Designing a nanobody against CutA

The target is the cation tolerance protein CutA from Verrucomicrobiota, and the binder is a nanobody of 118 residues.

Target sequence, possibly one domain of the protein: MHDTLLIGWTTVDSEAVAQRLASGLVATRLAACVQIDASVQSVYRWEGAVQSASEWRLMVKFSAARSAELLAYIEAQHPYDVPEWVVVRAEQVAPAYLKWALGESE

Starting nanobody: EVQLVESGGGLVQPGGSLRLSCTASGMGLRILLMGWYRQAPGNQRELAATIVGEDYKFYADSVKGRFTISRDKNTVYLQMNSLKPEDTAVYYCHLFGRSEDEPYRAYWGQGTQVTVSS

Backbone model:
């Protein structure tokens, strides 16, 4: 079992905030790479009704060793009161990519 | 515990300049980022500028080209030029970091009033 690379997702309501969060994660070396998706439609139930909103989604690739720090960064730097932060473990990672990713997030 | 000491606010006329500074201290201090937020009366606190690592800088659109953030070790500066009445706010030093073996978290200064009177 290879549990050294994690992938996390969060969403924000502006491209500028997405770029700030992504750049901060890489500049601090908390993450190896962040990809920002073009605006996505979030569909959810709120106050008894189905609602939708346009958001920007960040996909964050990072070492499991940095997981606690990533969560703290999201809680401190994310503009939402209840930010999305959902993390999964990569089942398989190409060896050269894994070596690069772990080296960059140290 | 992390301590933040701010200075440099005051009253200035439109078109003028001010320089804010904020020095962080703490045992075993680790800083991931520093920056400045501001809050005008009746508004939410908003980001003005942040500096990540040694030289990654981010600015709110409303201050780009007029404000410059910089950092020297544990001190962050905000050079504010071409000030406008809209820049009137309390400016808060912000730090994401930790001391010793404590968890990373956000720290905030006491706030420094900047007033640009027309």
């Amino acid at each position: 079992m290879h549990d050294t690379l994690l992938i996390g997702w969060t969403t924000v309501d502006s491209e500028a905030v997405a770029q700030r969060l992504a750049s901060g994660l890489v500049a601090t070396r908390l993450a190896a790479c962040v990809q920002i998706d073009a605006s996505v439609q979030s569909v959810y139930r709120w106050e008894g009704a189905v609602q939708s909103a346009s958001e920007w989604r960040l996909m964050v690739k990072f070492s499991a060793a940095r997981s606690a720090e990533l969560l703290a960064y999201i809680e401190a730097q994310h503009p939402y009161d209840v930010p999305e932060w959902v993390v999964v473990r990569a089942e398989q990672v190409a060896p050269a990519y894994l070596k690069w990713a772990l080296g960059e997030s140290e | 515990e992390v301590q933040l000491v701010e200075s440099g606010g005051g009253l200035v006329q439109p078109g003028g300049s001010l320089r804010l500074s904020c020095t962080a201290s703490g045992m075993g201090l680790r800083i991931l980022l520093m920056g400045w937020y501001r809050q005008a009366p009746g508004n939410q606190r908003e980001l003005a500028a942040t500096i990540v690592g040694e030289d990654y800088k981010f600015y709110a659109d409303s201050v780009k080209g007029r404000f410059t953030i910089s950092r020297d070790k544990n001190t962050v500066y905000l050079q504010m030029n071409s000030l406008k009445p809209e820049d009137t706010a309390v400016y808060y030093c912000h730090l994401f970091g930790r001391s010793e073996d404590e968890p990373y978290r956000a720290y905030w200064g006491q706030g420094t009033q900047v007033t640009v009177s027309s």

The site is mostly helical. One stretch of the target includes Arg20, Ser23, Gly24, Ala27 and Thr28, followed by Leu30 in a loop, and another includes Glu69, Ala72, Tyr73, Ala76 and Gln77. All structures and binding effects here are predicted by computer, not measured in a laboratory.

Substitutions are always in the nanobody, whose residues are numbered sequentially along the chain. Each design is made from the current lead, the best so far, and compared with it. The starting nanobody is the first lead.

1. What does F58Y, which adds a hydroxyl to a ring in CDR2, do to binding? Result: Predicted affinity is essentially unchanged. Phe58 rests against the target's Arg20 and Ser23, while Tyr58 keeps only Arg20. The hydroxyl appears to be tolerated without adding anything, and the current lead keeps phenylalanine.

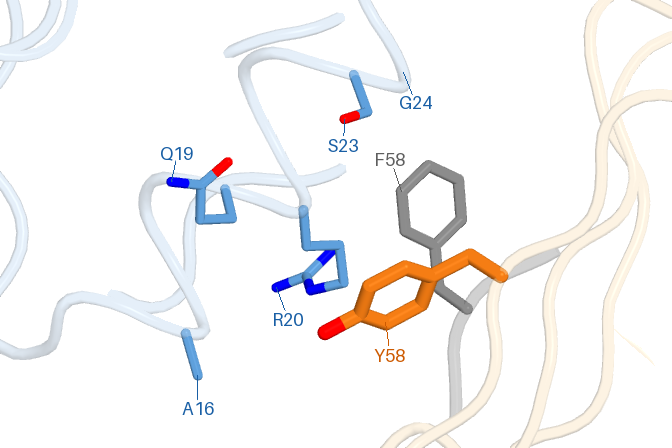
F58Y near target Arg20 and Ser23, with the old side chain in gray, the new one in orange and target residues in blue. These views use one predicted model apiece and draw its polar contacts as dashes; the text counts only contacts that most of the models share.

2. What if F58L puts a branched aliphatic side chain there? Result: Predicted binding is much weaker. The contacts of Phe58 give way to a complex that cannot be modelled reliably. Leucine is also hydrophobic, so the likely loss is the flat aromatic face, which suits an arginine such as the target's Arg20.

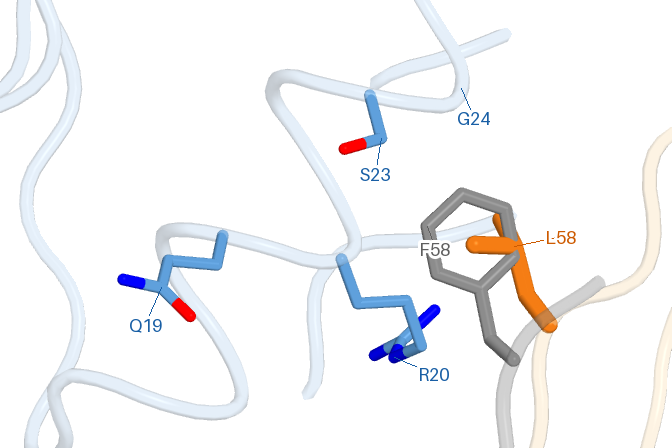
F58L with target Gln19, Arg20, Ser23 and Gly24.

3. And how does F58S, small and polar, compare? Result: This is a far poorer predicted binder, with no dependable placement on the target. Serine probably cannot cover the surface that Phe58 does. Taken together, the variants at position 58 suggest that an aromatic ring is needed, so Phe58 stays.

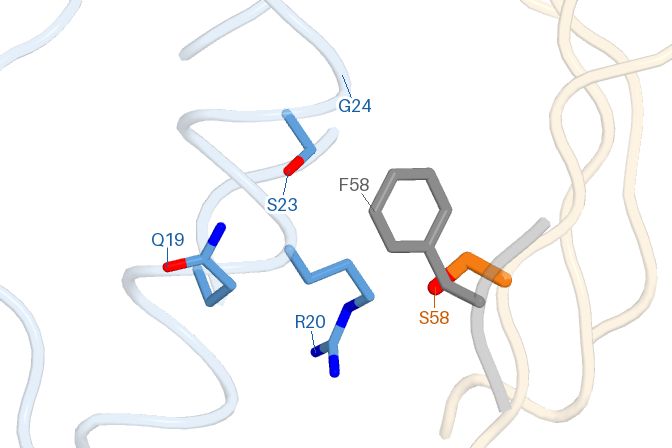
F58S beside target Arg20 and Ser23.

4. What follows when V52A shortens a side chain in CDR2? Result: Predicted affinity increases. Val52 presses against the target's Ala27 and Thr28, whereas Ala52 only grazes these and Gly24. Elsewhere, the nanobody's Leu32 gains contact with Thr28 and its Tyr104 forms a hydrogen bond to Glu69, although Phe58 loses Ser23 and His94 loses its hydrogen bond to Gln77. A smaller residue may let the nanobody settle more comfortably against the helix. V52A joins the current lead.

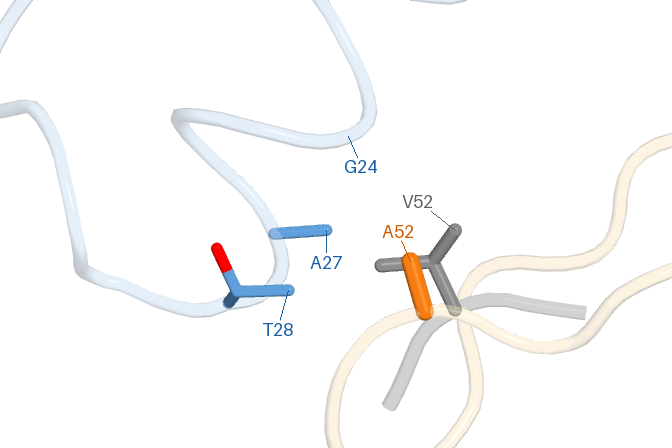
V52A facing target Gly24, Ala27 and Thr28.

5. How does the nanobody respond to G53L in CDR2 together with F96G in CDR3? Result: Predicted affinity is far lower, and the binding geometry is uncertain. In the current lead, Gly53 skims the target's Ala27 and Thr28, and Phe96 lies across Ala72, Tyr73 and Ala76. Added bulk at one position and a missing ring at the other could each do harm, and this pair cannot separate them.

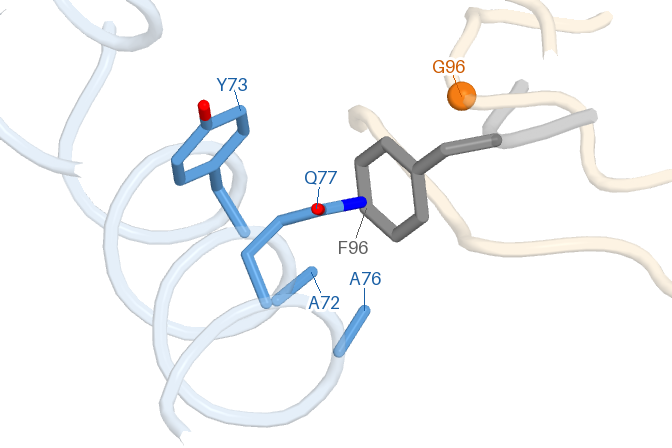
F96G with target Ala72, Tyr73, Ala76 and Gln77.

6. What about L32G in CDR1 combined with A52W? Result: The design is expected to be a much weaker binder, and no trustworthy complex emerges. Glycine removes the side chain with which Leu32 meets the target's Thr28 and Leu30, while tryptophan brings a large ring to where Ala52 lightly touches the helix. Lost packing, crowding or both may be responsible.

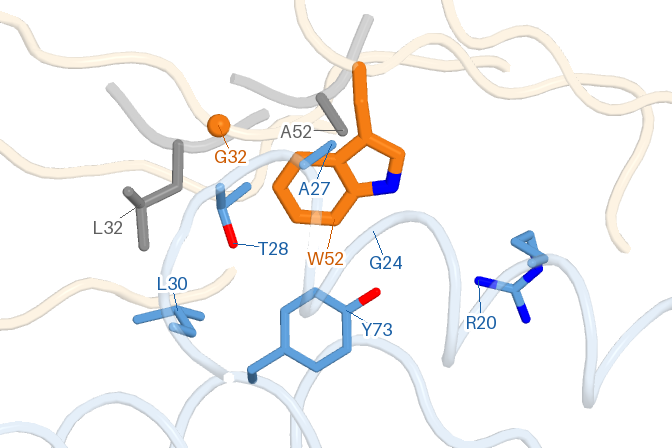
A52W and L32G near target Gly24, Ala27, Thr28 and Leu30.

7. What is the effect of L33F, which places a ring in CDR1? Result: Predicted affinity decreases sharply. Leu33 sits against the target's Tyr73 and Gln77. Phe33 keeps Tyr73, gives up Gln77 and reaches Gly24 and Thr28 on the other helical stretch. The new contacts do not make a better fit, perhaps because the ring is too bulky for this space. Leu33 is retained.

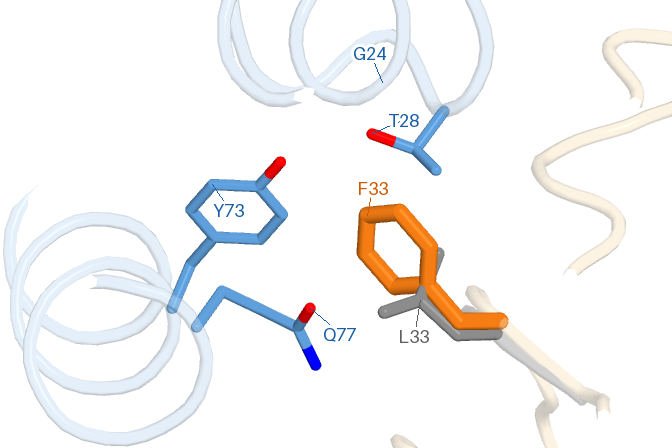
L33F among target Gly24, Thr28, Tyr73 and Gln77.

8. What happens when G53K is paired with F58Y? Result: Predicted binding is far weaker. Neither the light contact of Gly53 with the target's Ala27 and Thr28 nor that of Phe58 with Arg20 has a reliable counterpart in the new model. F58Y alone makes little difference in the starting nanobody, so suspicion falls on the long, charged lysine, although G53K is not tested by itself.

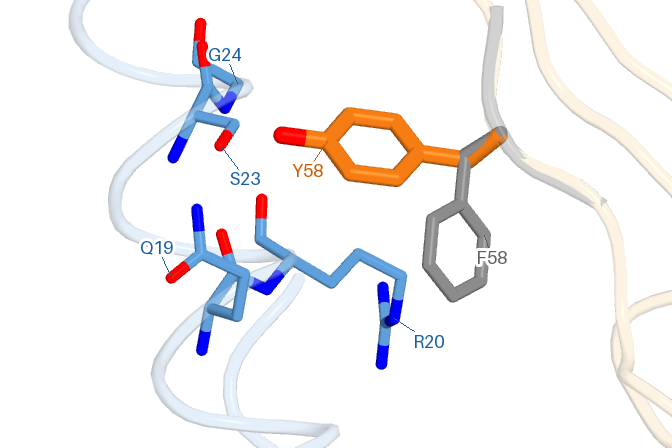
F58Y, laid onto the earlier design's pose, near target Arg20 and Ser23.

9. In CDR3, how does Y104K fare? Result: It gives a much poorer predicted binder, whose position on the target is unresolved. Tyr104 both leans on the target's Glu69 and hydrogen-bonds to it. Lysine could in principle form a salt bridge there, but opposite charge apparently does not make up for the ring. The current lead keeps tyrosine.

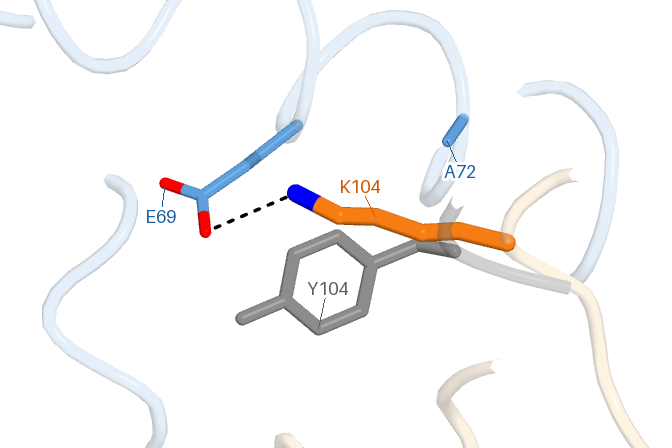
Y104K beside target Glu69 and Ala72.

10. What does a lysine do at position 52, in A52K? Result: Predicted affinity drops steeply. Ala52 brushes the target's Gly24, Ala27 and Thr28, but Lys52 contacts Glu75 and forms a salt bridge with it, with the nanobody in a different pose. The original spot probably has no room for a long, charged side chain, and a new salt bridge is no guarantee of a better complex. Ala52 stays.

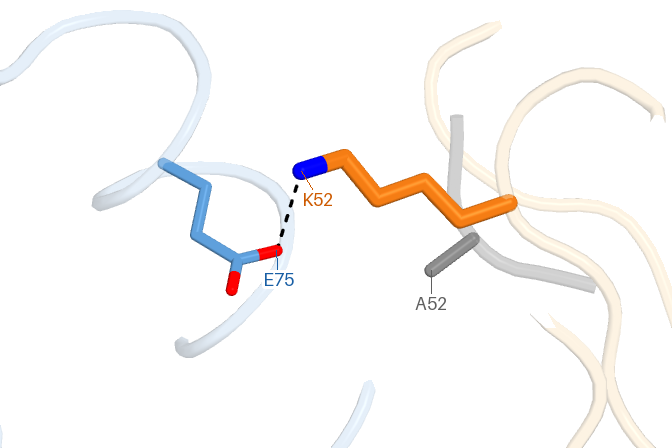
A52K with target Glu75, the old binder laid onto the new pose.

11. What comes of R30I, which exchanges a charge for a hydrophobic group in CDR1? Result: The design is expected to be a stronger binder. Neither Arg30 nor Ile30 of the nanobody touches the target consistently. Elsewhere, His94 regains its hydrogen bond to the target's Gln77, while Tyr104 loses the one to Glu69. That exchange does not clearly explain the gain, which may be an indirect effect on the loop. R30I is carried into the current lead.

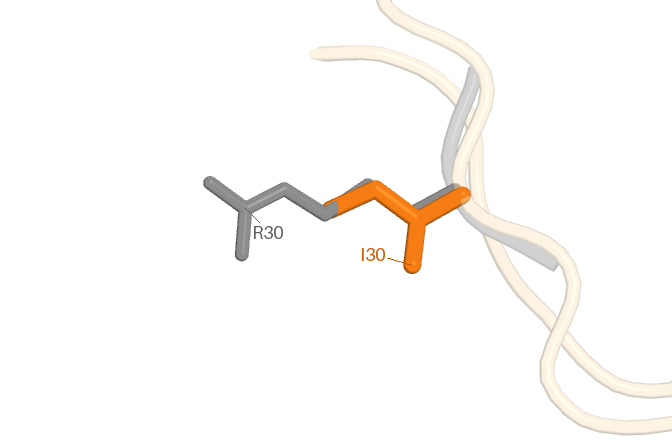
R30I, with no target residue close enough to be drawn.

12. How does D55R, a charge reversal in CDR2, affect binding? Result: Predicted affinity is much lower. Asp55 makes no lasting contact with the target, yet with Arg55 the nanobody cannot be placed convincingly. The contacts offer no explanation, though the aspartate may help shape its loop. It is kept.

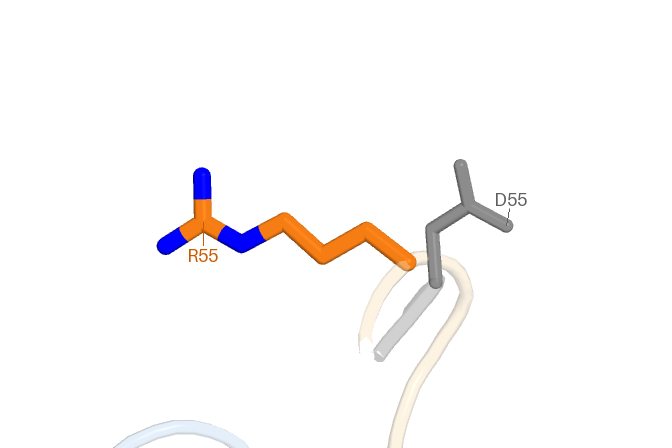
D55R, laid onto the earlier design's pose, with no target residue close enough to be drawn.

13. What does L32I, a change between isomers, bring? Result: Predicted binding weakens greatly. Leu32 fits against the target's Thr28 and Leu30, while the Ile32 design has no well-defined bound arrangement. Isoleucine branches closer to the backbone, which may disturb the packing or the shape of CDR1. Equal size is apparently not enough, and leucine remains.

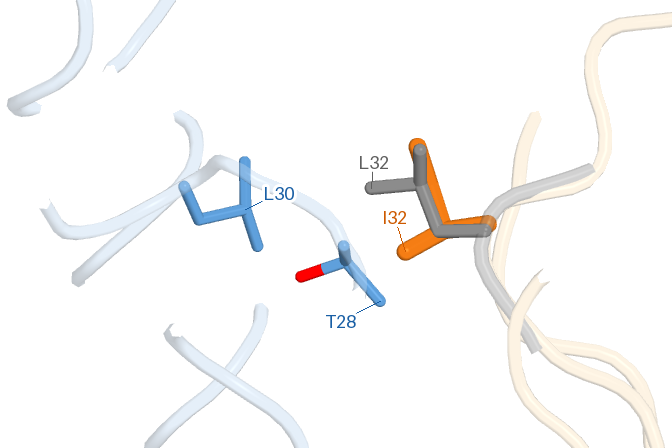
L32I next to target Thr28 and Leu30.

14. What if G53N and F96R are made together? Result: This design is a far poorer predicted binder, again without a credible pose. Asparagine adds a side chain where Gly53 approaches the target's Ala27 and Thr28. Arginine brings a charge to the largely nonpolar patch of Ala72, Tyr73 and Ala76 that Phe96 covers. Either could account for the loss.

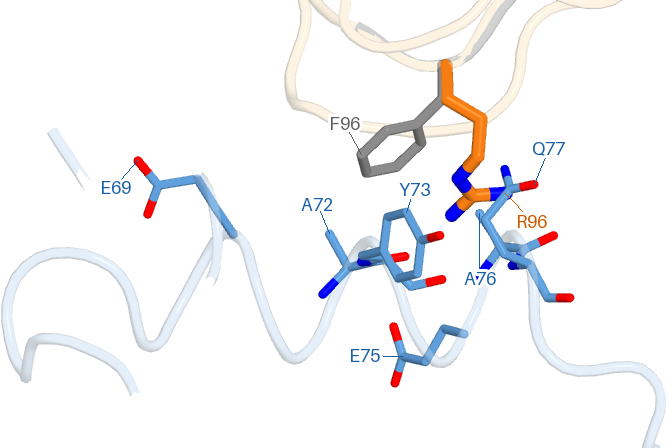
F96R, laid onto the earlier design's pose, near target Ala72, Tyr73 and Ala76.

15. What is the outcome of K57I in CDR2 with H94Q in CDR3? Result: Predicted affinity is higher. Position 57 has no persistent target contact as either lysine or isoleucine. His94 hydrogen-bonds to the target's Gln77, whereas Gln94 only brushes Ala76 and Gln77, so that bond seems dispensable. The contacts do not account for the gain, and neither substitution can be credited alone. Both enter the current lead.

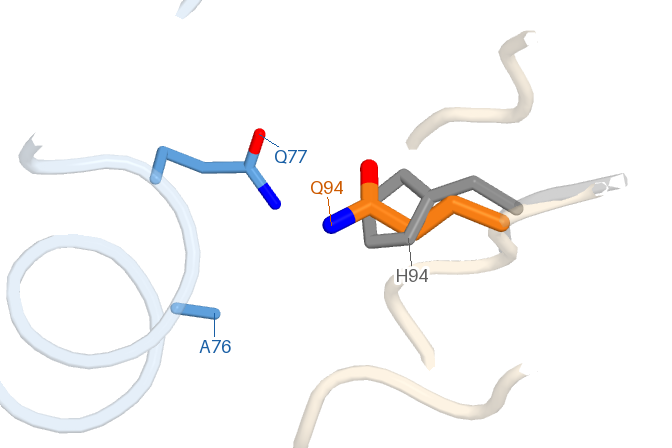
H94Q beside target Ala76 and Gln77.

16. What does serine do in CDR1, in L32S? Result: Predicted affinity decreases. Ser32 keeps the contact that Leu32 makes with the target's Thr28 but loses Leu30, and the nanobody's Leu33 comes away from Tyr73. Reduced hydrophobic packing is a plausible cause. Serine costs less than isoleucine does in the previous lead, which suggests that a wrong shape can be worse here than a short side chain. Leu32 stays.

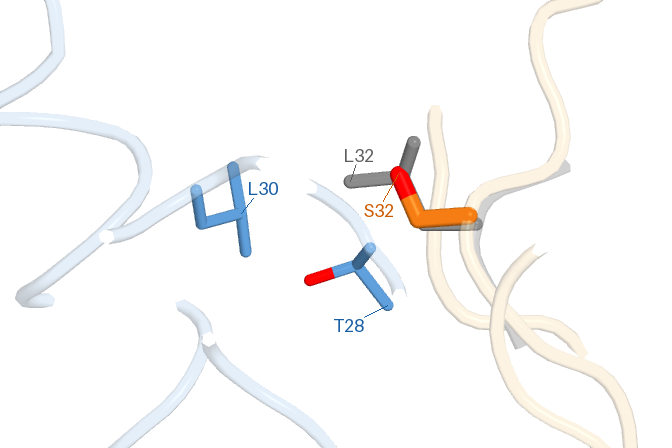
L32S with target Thr28 and Leu30.

17. How does G53W behave on its own? Result: Predicted binding is much weaker. Gly53 lies close to the target's Ala27 and Thr28, but Trp53 finds no stable contact despite its size. The nanobody's Leu33 picks up Thr28 without rescuing the design. The ring may crowd the loop or alter its conformation.

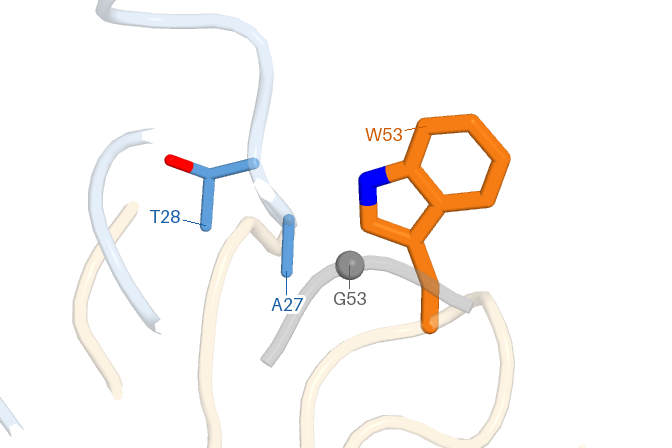
G53W near target Ala27 and Thr28.

18. And what about a much smaller side chain, in G53S? Result: This is a poorer predicted binder, though the loss is milder than with tryptophan. Ser53 also gives up the light contact with the target's Ala27 and Thr28, and Leu33 again gains Thr28. Every design that replaces Gly53 falls behind, suggesting that the loop needs glycine's small size or backbone freedom. Glycine is retained.

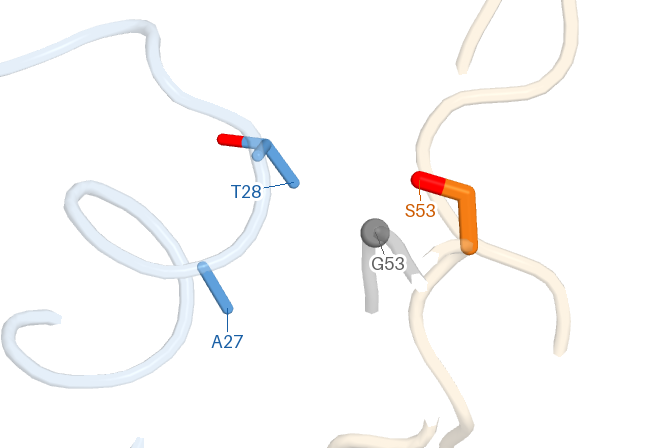
G53S near target Ala27 and Thr28.

19. What happens when L32F adds a ring and Y104G removes one? Result: Predicted affinity is far lower. Phe32 keeps the contacts of Leu32 with the target's Thr28 and Leu30 and extends to Glu69. Tyr104 rests on Glu69, whereas Gly104 hardly touches Glu69 and Ala72, and the nanobody's Arg98 forms a salt bridge with Glu69. The added contacts do not compensate, and the blame cannot be divided between the substitutions. Neither is kept.

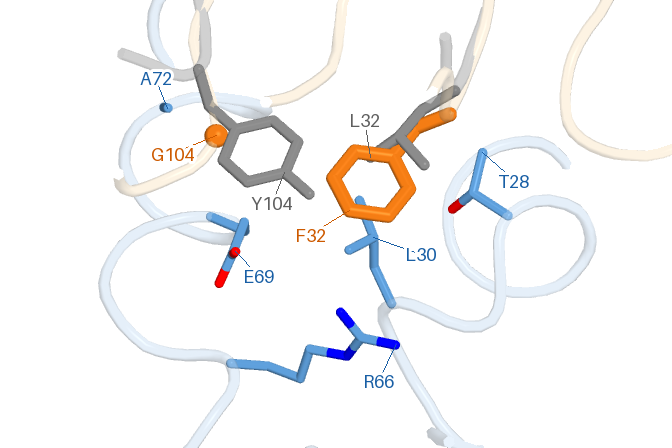
L32F and Y104G with target Thr28, Leu30, Arg66, Glu69 and Ala72.

The best design overall is design 15, carrying R30I, V52A, K57I and H94Q. It is expected to be a much stronger binder than the starting nanobody, and its interface is modelled with confidence.

Final nanobody: EVQLVESGGGLVQPGGSLRLSCTASGMGLIILLMGWYRQAPGNQRELAATIAGEDYIFYADSVKGRFTISRDKNTVYLQMNSLKPEDTAVYYCQLFGRSEDEPYRAYWGQGTQVTVSS

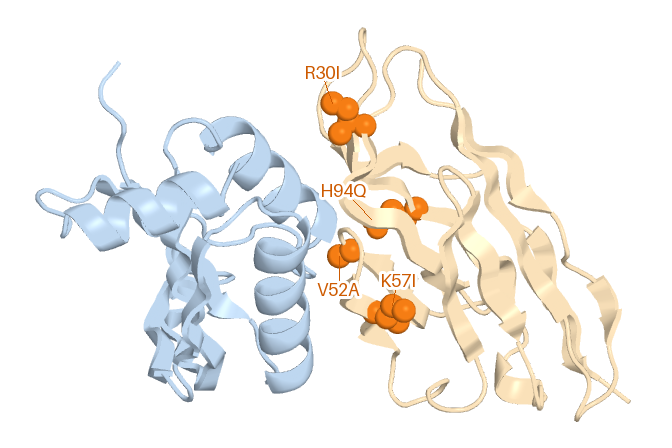
The whole final complex, with the target in pale blue, the binder in pale orange and the side chains that differ from the start as orange spheres.

What, then, does this target want? The predictions favor an interface carried by leucines and aromatic rings. In CDR1, Leu32 meets the target's Thr28 and Leu30, and Leu33 meets Tyr73 and Gln77. Framework Leu47 and an aromatic residue at position 58 rest on the target's Arg20, with Tyr56 against Ser23 and Ala27. In CDR3, Phe96 covers the target's Ala72, Tyr73 and Ala76, and Tyr104 lies on Glu69. Leu47 and Tyr56 are never varied, and Phe96 changes only in pairs, so their importance is less firmly established.

Where CDR2 approaches the target's Ala27 and Thr28, the predictions favor very small residues: alanine at 52 and glycine at 53. They also favor isoleucine at nanobody position 30, Ile57 together with Gln94, and keeping Asp55, for reasons the contacts leave open. They weigh against bulk or charge at 52 and 53, reshaping the leucines at 32 and 33, removing the ring at 58, and trading Tyr104 for a positive charge. On this surface, a close fit appears to matter more than an added salt bridge.